# A nanobody against an acidic face of a copper chaperone

The nanobody in this study covers a largely helical surface on a copper chaperone from Bacteroidota, where a small hydrophobic patch lies among charged, mostly acidic side chains.

The target, possibly one domain of the full protein: MKTYRFKTNIHCSNCVRSVSAFLNDSKIQHWEVDTHHPDKILTVNTEVLSADEVKALVEEAGFDAQALQND

The starting nanobody: QVQLQESGGGLVQAGSSLRLACAATGSTFGIVSMGWYRQAPGKQRGMVAIILDTGLTVYADSVKGRFTISRDNAKNTVYLQMNSLKPEDTATYYCHARQRDYSRGPRGYTNYWGQGTQVTVSS

Backbone model:
């Protein structure tokens, strides 16, 4: 199980609904967005997708994502 | 500078199949995704199926297991195989492409839409 975190611009409930059409997928075990955080942190749990693939889904939904480093 | 040409729509009975095709021509460098959206009268346009340049596919829940998106090796033409069609699938189907456009900034994109092809599924 891999966990990725992204800084995003997913800032409202309609934004979350829009991105859900792309992230509600059997390859993603769990995802959530903290829209109250200044950086709108997206957390994604997946066993098979890469960080670049998750980023591409968010961009396809019309939003920005920048992977966060773990250190 | 990208032109999208759709084909394959029509009127069919429930349970039938159709295959849509969409060819991209023109300045196709930097296309990052292609696929279909659909719009029924009185409804918002919604995503049906998308294939990214990485090969990753995305489907709306309402079509999973019935529709399959694919791309030829040239990556300028995508196909939507629509099986087990239902009256609820009746809509205008629009081909869509998204292309990187650095003139709009480092995260800029331009979206292209086809003219639409009608799919009508009668019971």
């Amino acid at each position: 199980m891999k966990t990725y975190r992204f800084k995003t611009n997913i800032h409202c409930s309609n934004c979350v609904r829009s991105v859900s059409a792309f992230l509600n997928d059997s390859k993603i075990q769990h995802w959530e967005v903290d829209t109250h955080h200044p950086d709108k942190i997206l957390t994604v749990n997946t066993e098979v997708l890469s960080a670049d693939e998750v980023k591409a889904l968010v961009e396809e939904a019309g939003f920005d994502a920048q992977a966060l480093q773990n250190d | 500078q990208v032109q999208l040409q759709e084909s394959g729509g029509g009127l069919v009975q429930a349970g039938s199949s159709l295959r849509l095709a969409c060819a991209a021509t023109g300045s196709t460098f930097g296309i990052v995704s292609m696929g279909w959206y659909r719009q029924a009268p009185g409804k918002q346009r919604g995503m049906v199926a998308i294939i990214l340049d990485t090969g990753l596919t995305v489907y709306a829940d309402s079509v999973k297991g019935r529709f399959t998106i694919s791309r030829d090796n040239a990556k300028n033409t995508v196909y939507l195989q629509m099986n087990s069609l239902k009256p609820e699938d009746t809509a205008t189907y629009y081909c869509h492409a998204r292309q990187r456009d650095y003139s709009r900034g480092p995260r800029g994109y331009t979206n292209y839409w086809g003219q639409g092809t009608q799919v009508t599924v009668s019971s």

Numbering runs sequentially along each chain and follows no antibody scheme. All structures and changes in binding are computed, not measured.

At the start, the binder's framework residue Met47 and its second binding loop, CDR2, rest against a target surface that includes Phe22, Ala56 and Leu57. Binder Ser33 in CDR1, with Arg98 and Tyr109 in CDR3, supplies polar partners for target Glu59 and Glu60. Each round modifies the running best and is compared with it.

## Round 1: leucine 52 to valine

The leucine 52 to valine variant is predicted to bind less avidly than the starting design. In CDR2, the binder's leucine lies against target Ala56, whereas the variant finds no reliable placement. A shorter side chain, branched nearer the backbone, may fail to reach this surface. Leucine stays.

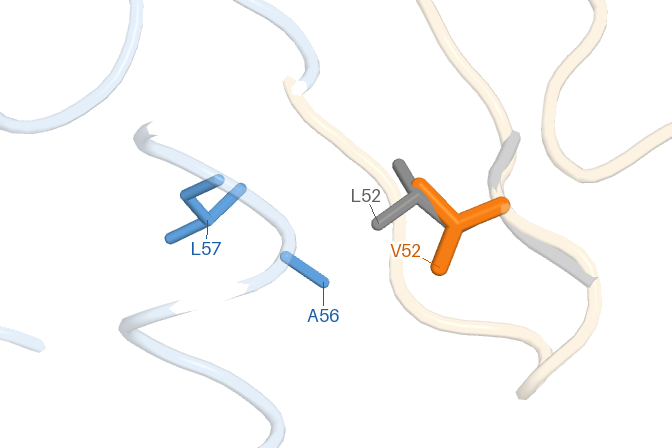
Leucine 52 to valine, overlaid on the earlier pose, with the old side chain gray, the new one orange and target Ala56 and Leu57 blue. Dashes in these pictures mark polar contacts in a single prediction; the text goes by what most predictions agree on, which may be fewer bonds.

## Round 2: isoleucine 50 to valine, leucine 56 to isoleucine, arginine 107 to histidine

Following these substitutions, the binder is expected to bind more strongly. In CDR2, Val50 keeps the contact with target Glu60, while Ile56 holds target Lys27 and exchanges Leu57 for Leu49 and Glu53. In CDR3, His107 gives up a salt bridge to target Asp64 and finds no regular partner.

Elsewhere, binder Leu52 reaches target Leu57, and binder Arg98 adds a salt bridge to target Glu59. The repacking may outweigh the lost bridge, although no substitution can be credited alone. All three are carried forward.

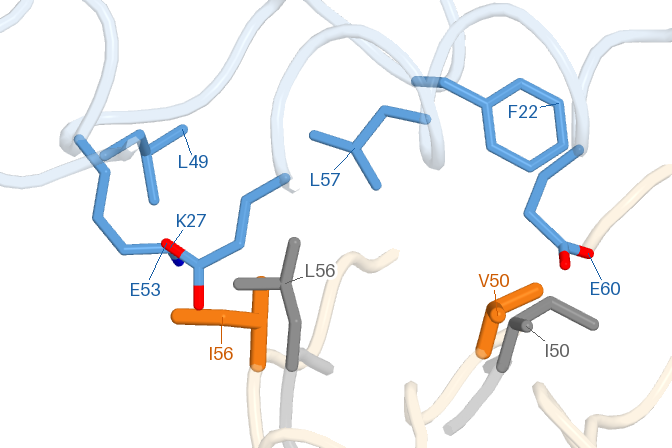
Leucine 56 to isoleucine and isoleucine 50 to valine, with target Phe22, Lys27, Leu49, Glu53, Leu57 and Glu60.

## Round 3: isoleucine 56 to glutamate, threonine 57 to aspartate, arginine 98 to tyrosine

This combination is a large loss for predicted binding and is dropped. Previously, binder Ile56 and the backbone of Thr57 meet target Lys27, while Arg98 pairs with target Glu59 and Glu60. The variant has no dependable pose. Adding two carboxylates and removing a positive charge plausibly creates repulsion from this acidic face.

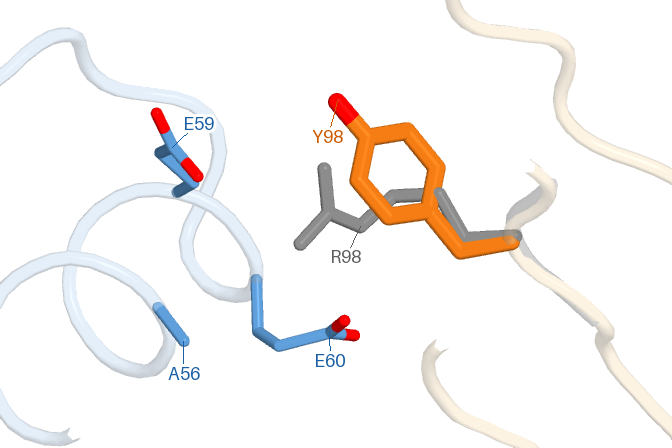
Arginine 98 to tyrosine, overlaid on the earlier pose beside target Ala56, Glu59 and Glu60.

## Round 4: valine 58 to arginine

In the model, the valine 58 to arginine variant seems to bind less strongly than the running best. This CDR2 position keeps its contact with target Leu57 and gains a salt bridge to Asp25 and a hydrogen bond to the Phe22 backbone. However, binder Leu52, Thr54 and Ile56 each lose an interaction, with target Leu57, Glu53 and Lys27 respectively. The bulky arginine apparently gains its contacts at its neighbours' expense, and valine is retained.

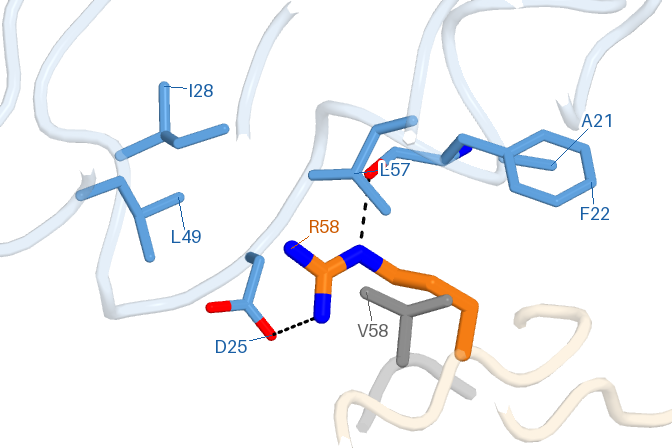
Valine 58 to arginine, with target residues including Phe22, Asp25 and Leu57.

## Round 5: leucine 52 to phenylalanine, isoleucine 56 to aspartate, arginine 98 to leucine

This variant shows poorer computed binding and is set aside. The nanobody adopts a different pose, with its residues 52 and 56 leaving the region around target Leu49 and Leu57 for Asn14. Binder Leu98, unable to form arginine's salt bridges, settles against target Arg17 and Ala21. Altering packing and charge pairing together may remove the preference for the original site.

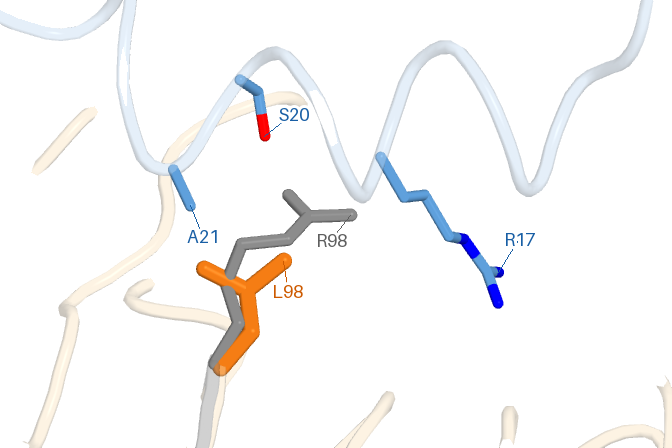
Arginine 98 to leucine, with the old binder overlaid on the new pose near target Arg17, Ser20 and Ala21.

## Round 6: serine 33 to asparagine

As far as predicted binding goes, serine 33 to asparagine is highly detrimental. The binder's serine hydrogen-bonds to target Glu60, and with asparagine no convincing complex emerges. Since an amide can also donate hydrogen bonds, size or geometry is the likely difficulty. Serine remains.

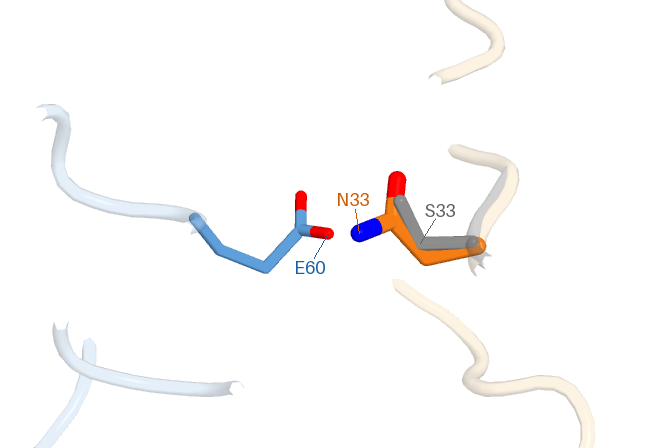
Serine 33 to asparagine, overlaid on the earlier pose beside target Glu60.

## Round 7: tyrosine 59 to glutamate

The tyrosine 59 to glutamate variant is predicted to bind more avidly than the running best. The binder's CDR2 tyrosine only grazes target Ala21, and its replacement lies near target Asp25, where like charges would ordinarily repel. These contacts do not explain the gain. The substitution is carried forward.

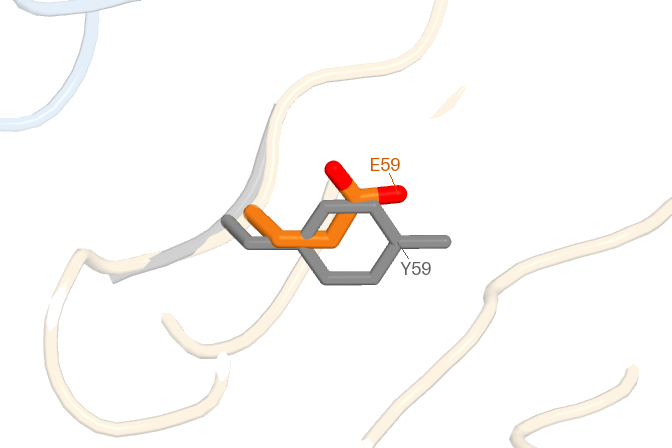
Tyrosine 59 to glutamate on the binder, with no target residue near enough to draw.

## Round 8: serine 33 to arginine, threonine 54 to aspartate, tyrosine 109 to valine

Following these substitutions, the binder is expected to bind far more weakly. Its Ser33, Thr54 and Tyr109 hydrogen-bond to target Glu60, Glu53 and Glu59 respectively, and the variant cannot be placed with confidence. Losing three hydroxyl donors is a plausible cause, perhaps compounded by an aspartate facing target Glu53. None is kept.

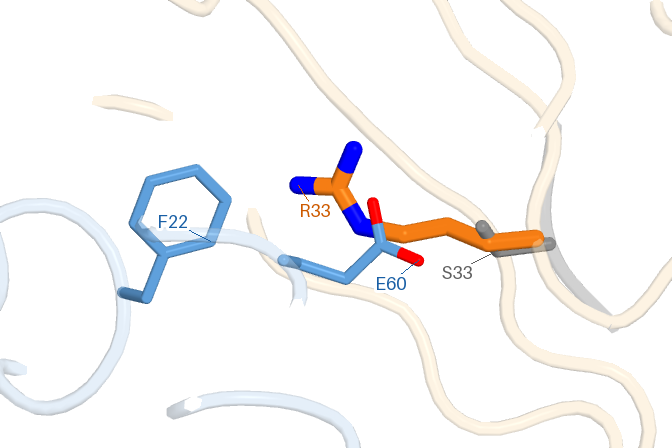
Serine 33 to arginine, overlaid on the earlier pose beside target Phe22 and Glu60.

## Round 9: arginine 98 to tyrosine, tyrosine 109 to glutamate, asparagine 111 to histidine

Together, these substitutions are a large gain for predicted binding. In CDR3, Tyr98 replaces arginine's two salt bridges with packing and a hydrogen bond to target Glu59, the role Tyr109 vacates. Binder Glu109 sits near that same carboxylate, and His111 brushes target Glu59 and Glu60, where asparagine had no lasting contact.

Binder Ile56 loses touch with target Glu53, but framework Tyr37 now lies against target Phe22 and hydrogen-bonds to both backbone and side chain of Glu60. Closer seating of the framework may explain the gain. The tyrosine at 98 also appears in the unsuccessful round 3, so the accompanying changes evidently matter. All three substitutions join the running best.

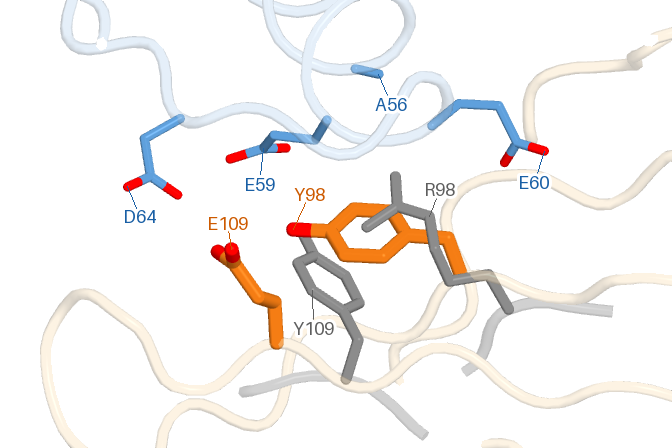
Arginine 98 to tyrosine and tyrosine 109 to glutamate, with target Ala56, Glu59, Glu60 and Asp64.

## Round 10: serine 33 to asparagine, isoleucine 56 to valine, arginine 100 to glutamate

The modelled variant seems to bind far less strongly than the running best and is discarded. In CDR3, Arg100 forms salt bridges to target Asp52 and Glu59 and lies along Lys55, so a glutamate would face two like charges. No reliable pose results, although the asparagine, damaging alone in round 6, could account for that.

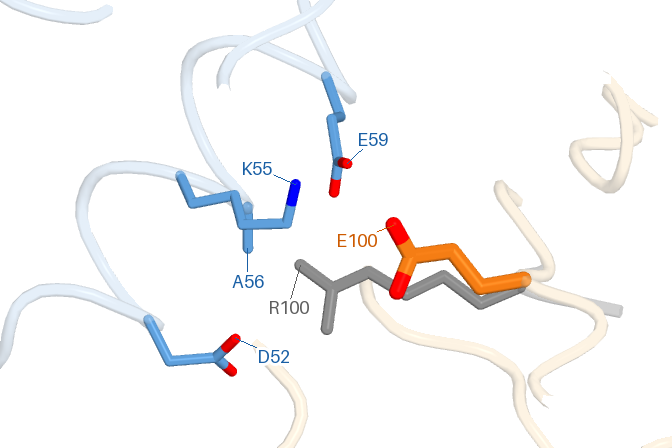
Arginine 100 to glutamate, overlaid on the earlier pose beside target Asp52, Lys55, Ala56 and Glu59.

## Round 11: serine 33 to valine, tyrosine 98 to asparagine, arginine 100 to glycine

This variant shows much poorer predicted binding and is not adopted. The three original side chains engage target Asp52, Glu59 and Glu60, and without them the pose is uncertain. Valine lacks the hydroxyl, asparagine the ring and reach, and glycine the charge, so several losses probably combine.

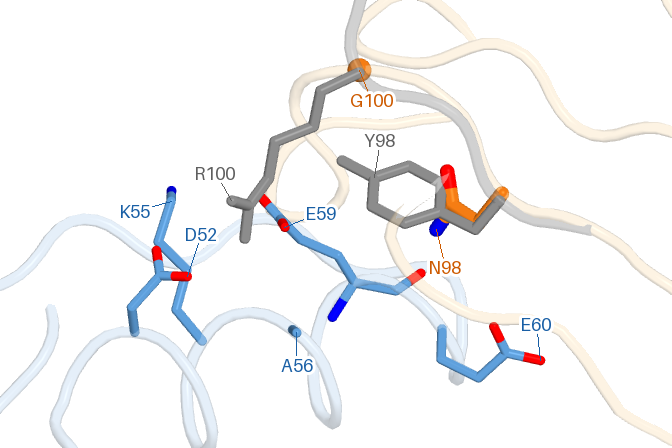
Arginine 100 to glycine and tyrosine 98 to asparagine, overlaid on the earlier pose near target Asp52, Glu59 and Glu60.

## Round 12: serine 33 to alanine, isoleucine 56 to leucine, tyrosine 98 to glutamine

For computed binding, this set is strongly detrimental. Binder Leu56 adds packing against target Glu53 and Leu57, and Gln98 trades target Glu59 for hydrogen bonds to Glu60 and the Ala56 backbone. Binder Ala33, however, only skims target Glu60, while Met47, Val50 and Arg100 lose their holds on target Ala21, Phe22 and Asp52 respectively. The new contacts apparently fail to compensate, and the running best stands.

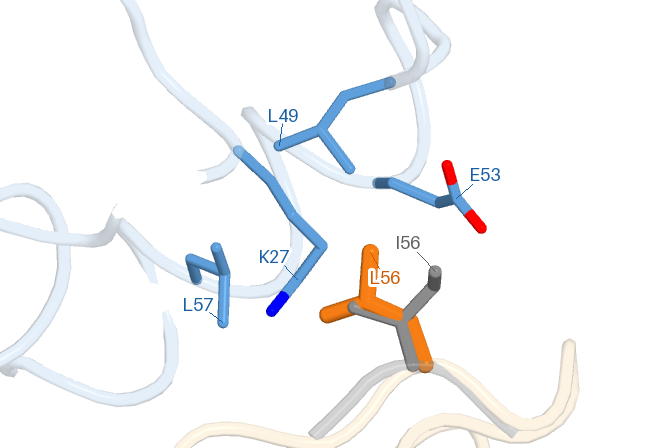
Isoleucine 56 to leucine, with target Lys27, Leu49, Glu53 and Leu57.

## Round 13: isoleucine 56 to valine, tyrosine 98 to proline, arginine 100 to glutamate

This variant is predicted to bind far less avidly than the running best and is dropped. It has no well-defined pose. Valine shortens the side chain facing target Lys27 and Leu49, while the other substitutions remove two partners of target Glu59. Proline may also distort CDR3.

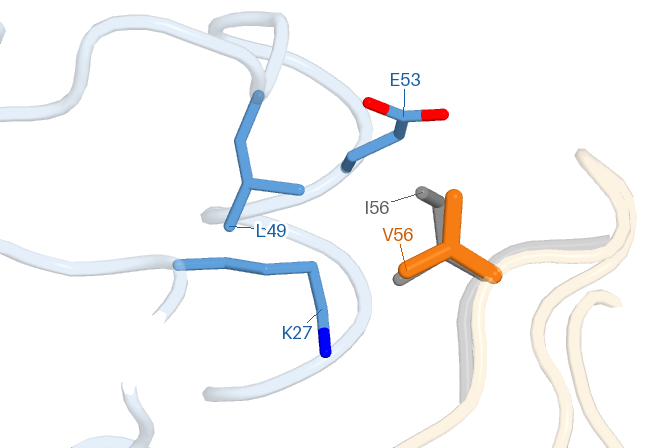
Isoleucine 56 to valine, overlaid on the earlier pose beside target Lys27, Leu49 and Glu53.

## Round 14: leucine 52 to isoleucine, threonine 57 to isoleucine, arginine 100 to proline

Following these substitutions, modelled binding is much weaker, and none is kept. In the running best, Leu52 fits against target Glu53, Ala56 and Leu57, and Thr57 makes a backbone hydrogen bond to target Lys27. The variant's placement is unreliable. Isoleucine could preserve a backbone bond, so the altered branching at 52 and the lost salt bridges of Arg100 are likelier causes.

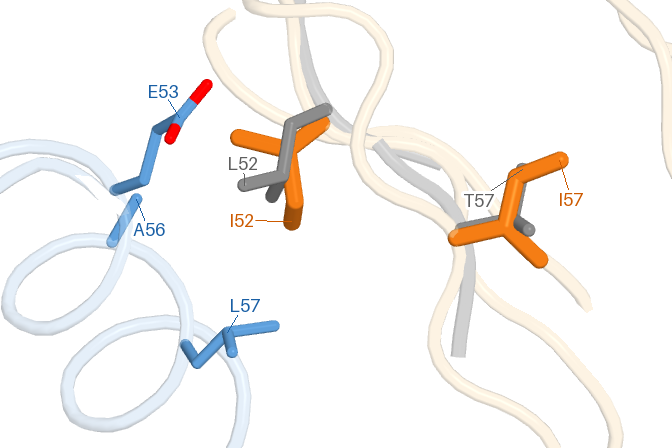
Leucine 52 and threonine 57, each to isoleucine, overlaid on the earlier pose beside target Glu53, Ala56 and Leu57.

## Round 15: serine 33 to tyrosine, leucine 52 to aspartate, valine 58 to serine

This combination is a heavy loss for predicted binding and is rejected. Binder Val58 rests on target Phe22, Asp25 and Leu57, sharing the hydrophobic patch with Leu52, whereas the variant forms no convincing complex. Polar replacements probably cover that patch poorly, and tyrosine may crowd target Glu60.

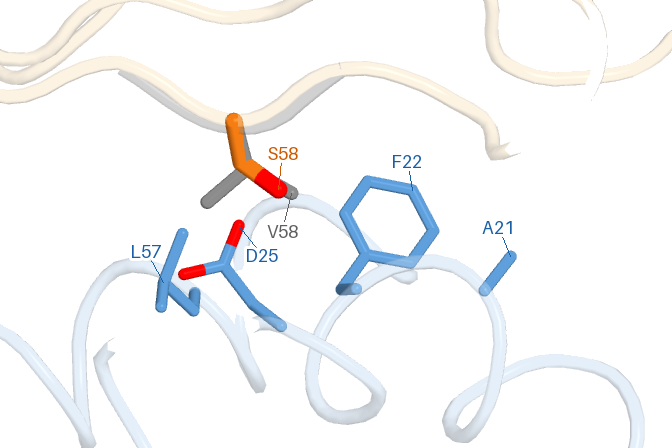
Valine 58 to serine, overlaid on the earlier pose beside target Ala21, Phe22, Asp25 and Leu57.

## Round 16: isoleucine 56 to serine, arginine 100 to lysine, histidine 107 to valine

By prediction, this variant seems to bind far less strongly than the running best. Binder Ser56 exchanges packing on target Lys27 and Leu49 for a hydrogen bond to Glu53, and binder Leu52 loses target Ala56. Lys100 keeps the bridge to target Glu59 but not to Asp52, and approaches the target's positive Lys55. Binder position 107 stays disengaged. Lost packing and lysine's narrower hydrogen-bonding span may both contribute. The set is discarded.

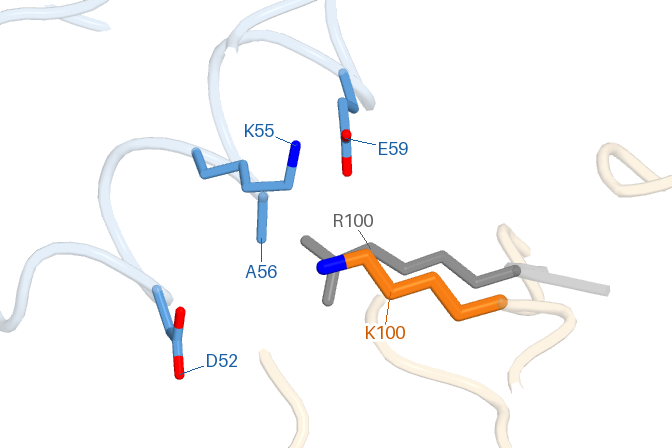
Arginine 100 to lysine, with target Asp52, Lys55, Ala56 and Glu59.

## Round 17: serine 33 to arginine, isoleucine 56 to leucine, tyrosine 98 to proline

This variant shows far poorer computed binding and is set aside. No dependable pose is found. Leucine is a conservative replacement opposite target Lys27 and Leu49, so suspicion falls on the removal of the hydroxyls that bond to target Glu60 and Glu59.

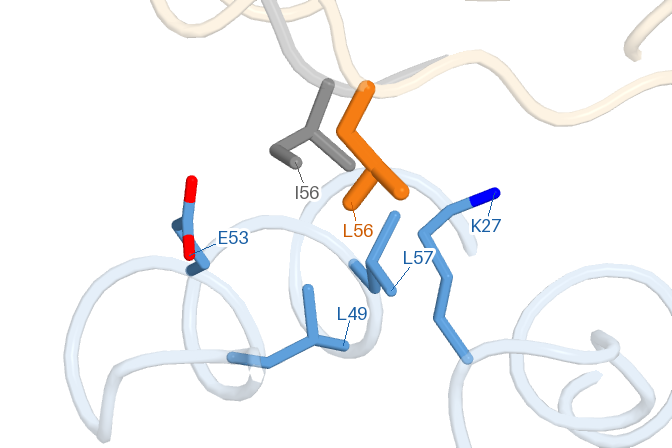
Isoleucine 56 to leucine, beside target Lys27, Leu49, Glu53 and Leu57.

## Round 18: leucine 52 to arginine

As far as predicted binding goes, leucine 52 to arginine is severely detrimental. Leucine nestles against target Glu53, Ala56 and Leu57, while the variant has no settled position. Despite the nearby acids, this spot probably cannot accommodate a long, charged side chain. Leucine is retained.

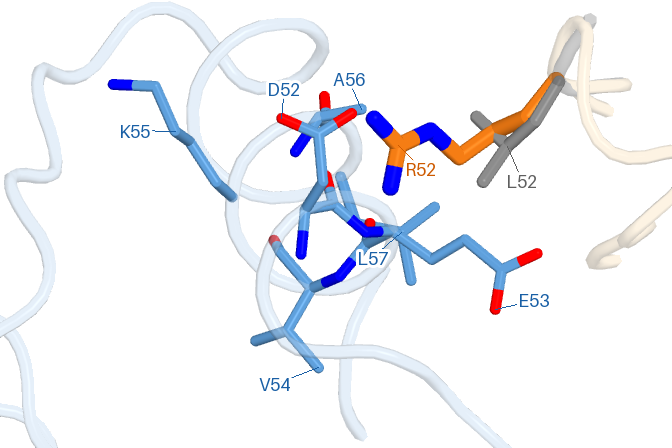
Leucine 52 to arginine, overlaid on the earlier pose beside target Asp52 through Leu57.

## Round 19: tyrosine 98 to tryptophan

The tyrosine 98 to tryptophan variant is expected to bind far less avidly than the running best. Tyrosine both lies against target Glu59 and hydrogen-bonds to it, whereas tryptophan yields no trustworthy pose. The indole is larger and holds its donor elsewhere, which may spoil the fit. Tyrosine stays.

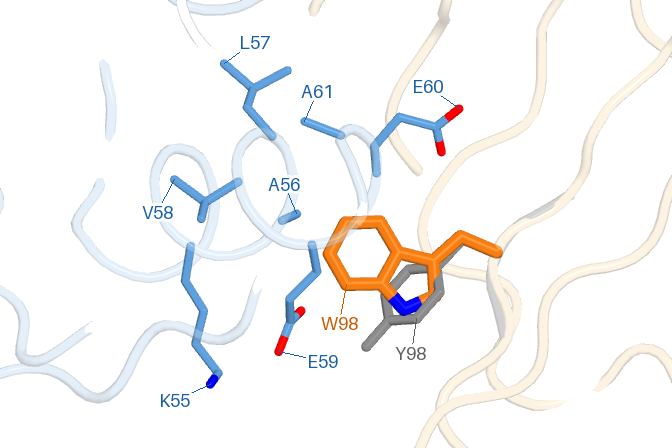
Tyrosine 98 to tryptophan, overlaid on the earlier pose beside target Lys55 through Ala61.

## The resulting design

The overall best is the round 9 design, predicted to bind far better than the start through a confidently modelled interface. It carries Val50, Ile56 and His107 from round 2, Glu59 from round 7, and Tyr98, Glu109 and His111 from round 9.

Its sequence: QVQLQESGGGLVQAGSSLRLACAATGSTFGIVSMGWYRQAPGKQRGMVAVILDTGITVEADSVKGRFTISRDNAKNTVYLQMNSLKPEDTATYYCHAYQRDYSRGPHGETHYWGQGTQVTVSS

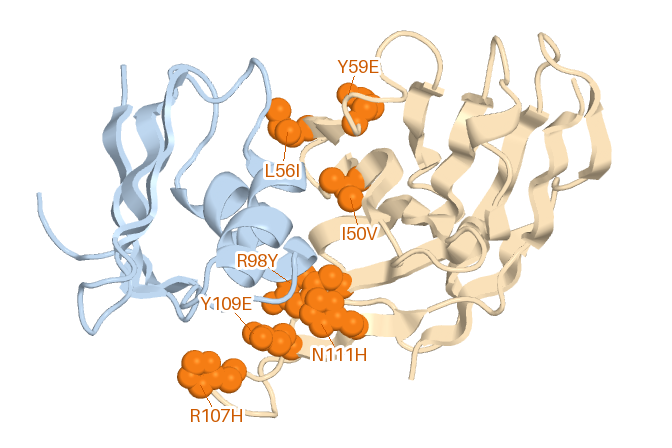
The final complex, with the target pale blue, the binder pale orange and side chains that differ from the start as orange spheres.

## What this target wants from a binder

The predictions favor closely fitted nonpolar side chains over target Phe22, Leu49, Ala56 and Leu57, supplied by binder Met47, Val50, Leu52, Ile56 and Val58. Position 52 appears sensitive to shape as well as polarity, since even valine falls short of leucine.

For the target's acids, they favor well-placed hydrogen-bond donors. Binder Ser33, Tyr37 and His96 meet target Glu60, Thr54 meets target Glu53, Tyr98 meets target Glu59, and Arg100 spans target Asp52 and Glu59. Single substitutions support serine over asparagine at 33 and tyrosine over tryptophan at 98, while the case for Arg100 rests on combined changes.

The models argue against replacing Ser33 or putting polar side chains at binder positions 52, 56 and 58, although 56 is never varied alone. Charge by itself is a poor guide: arginine at 52 or 58 weakens predicted binding to this acidic surface, while two of the improvements place a glutamate near a target carboxylate.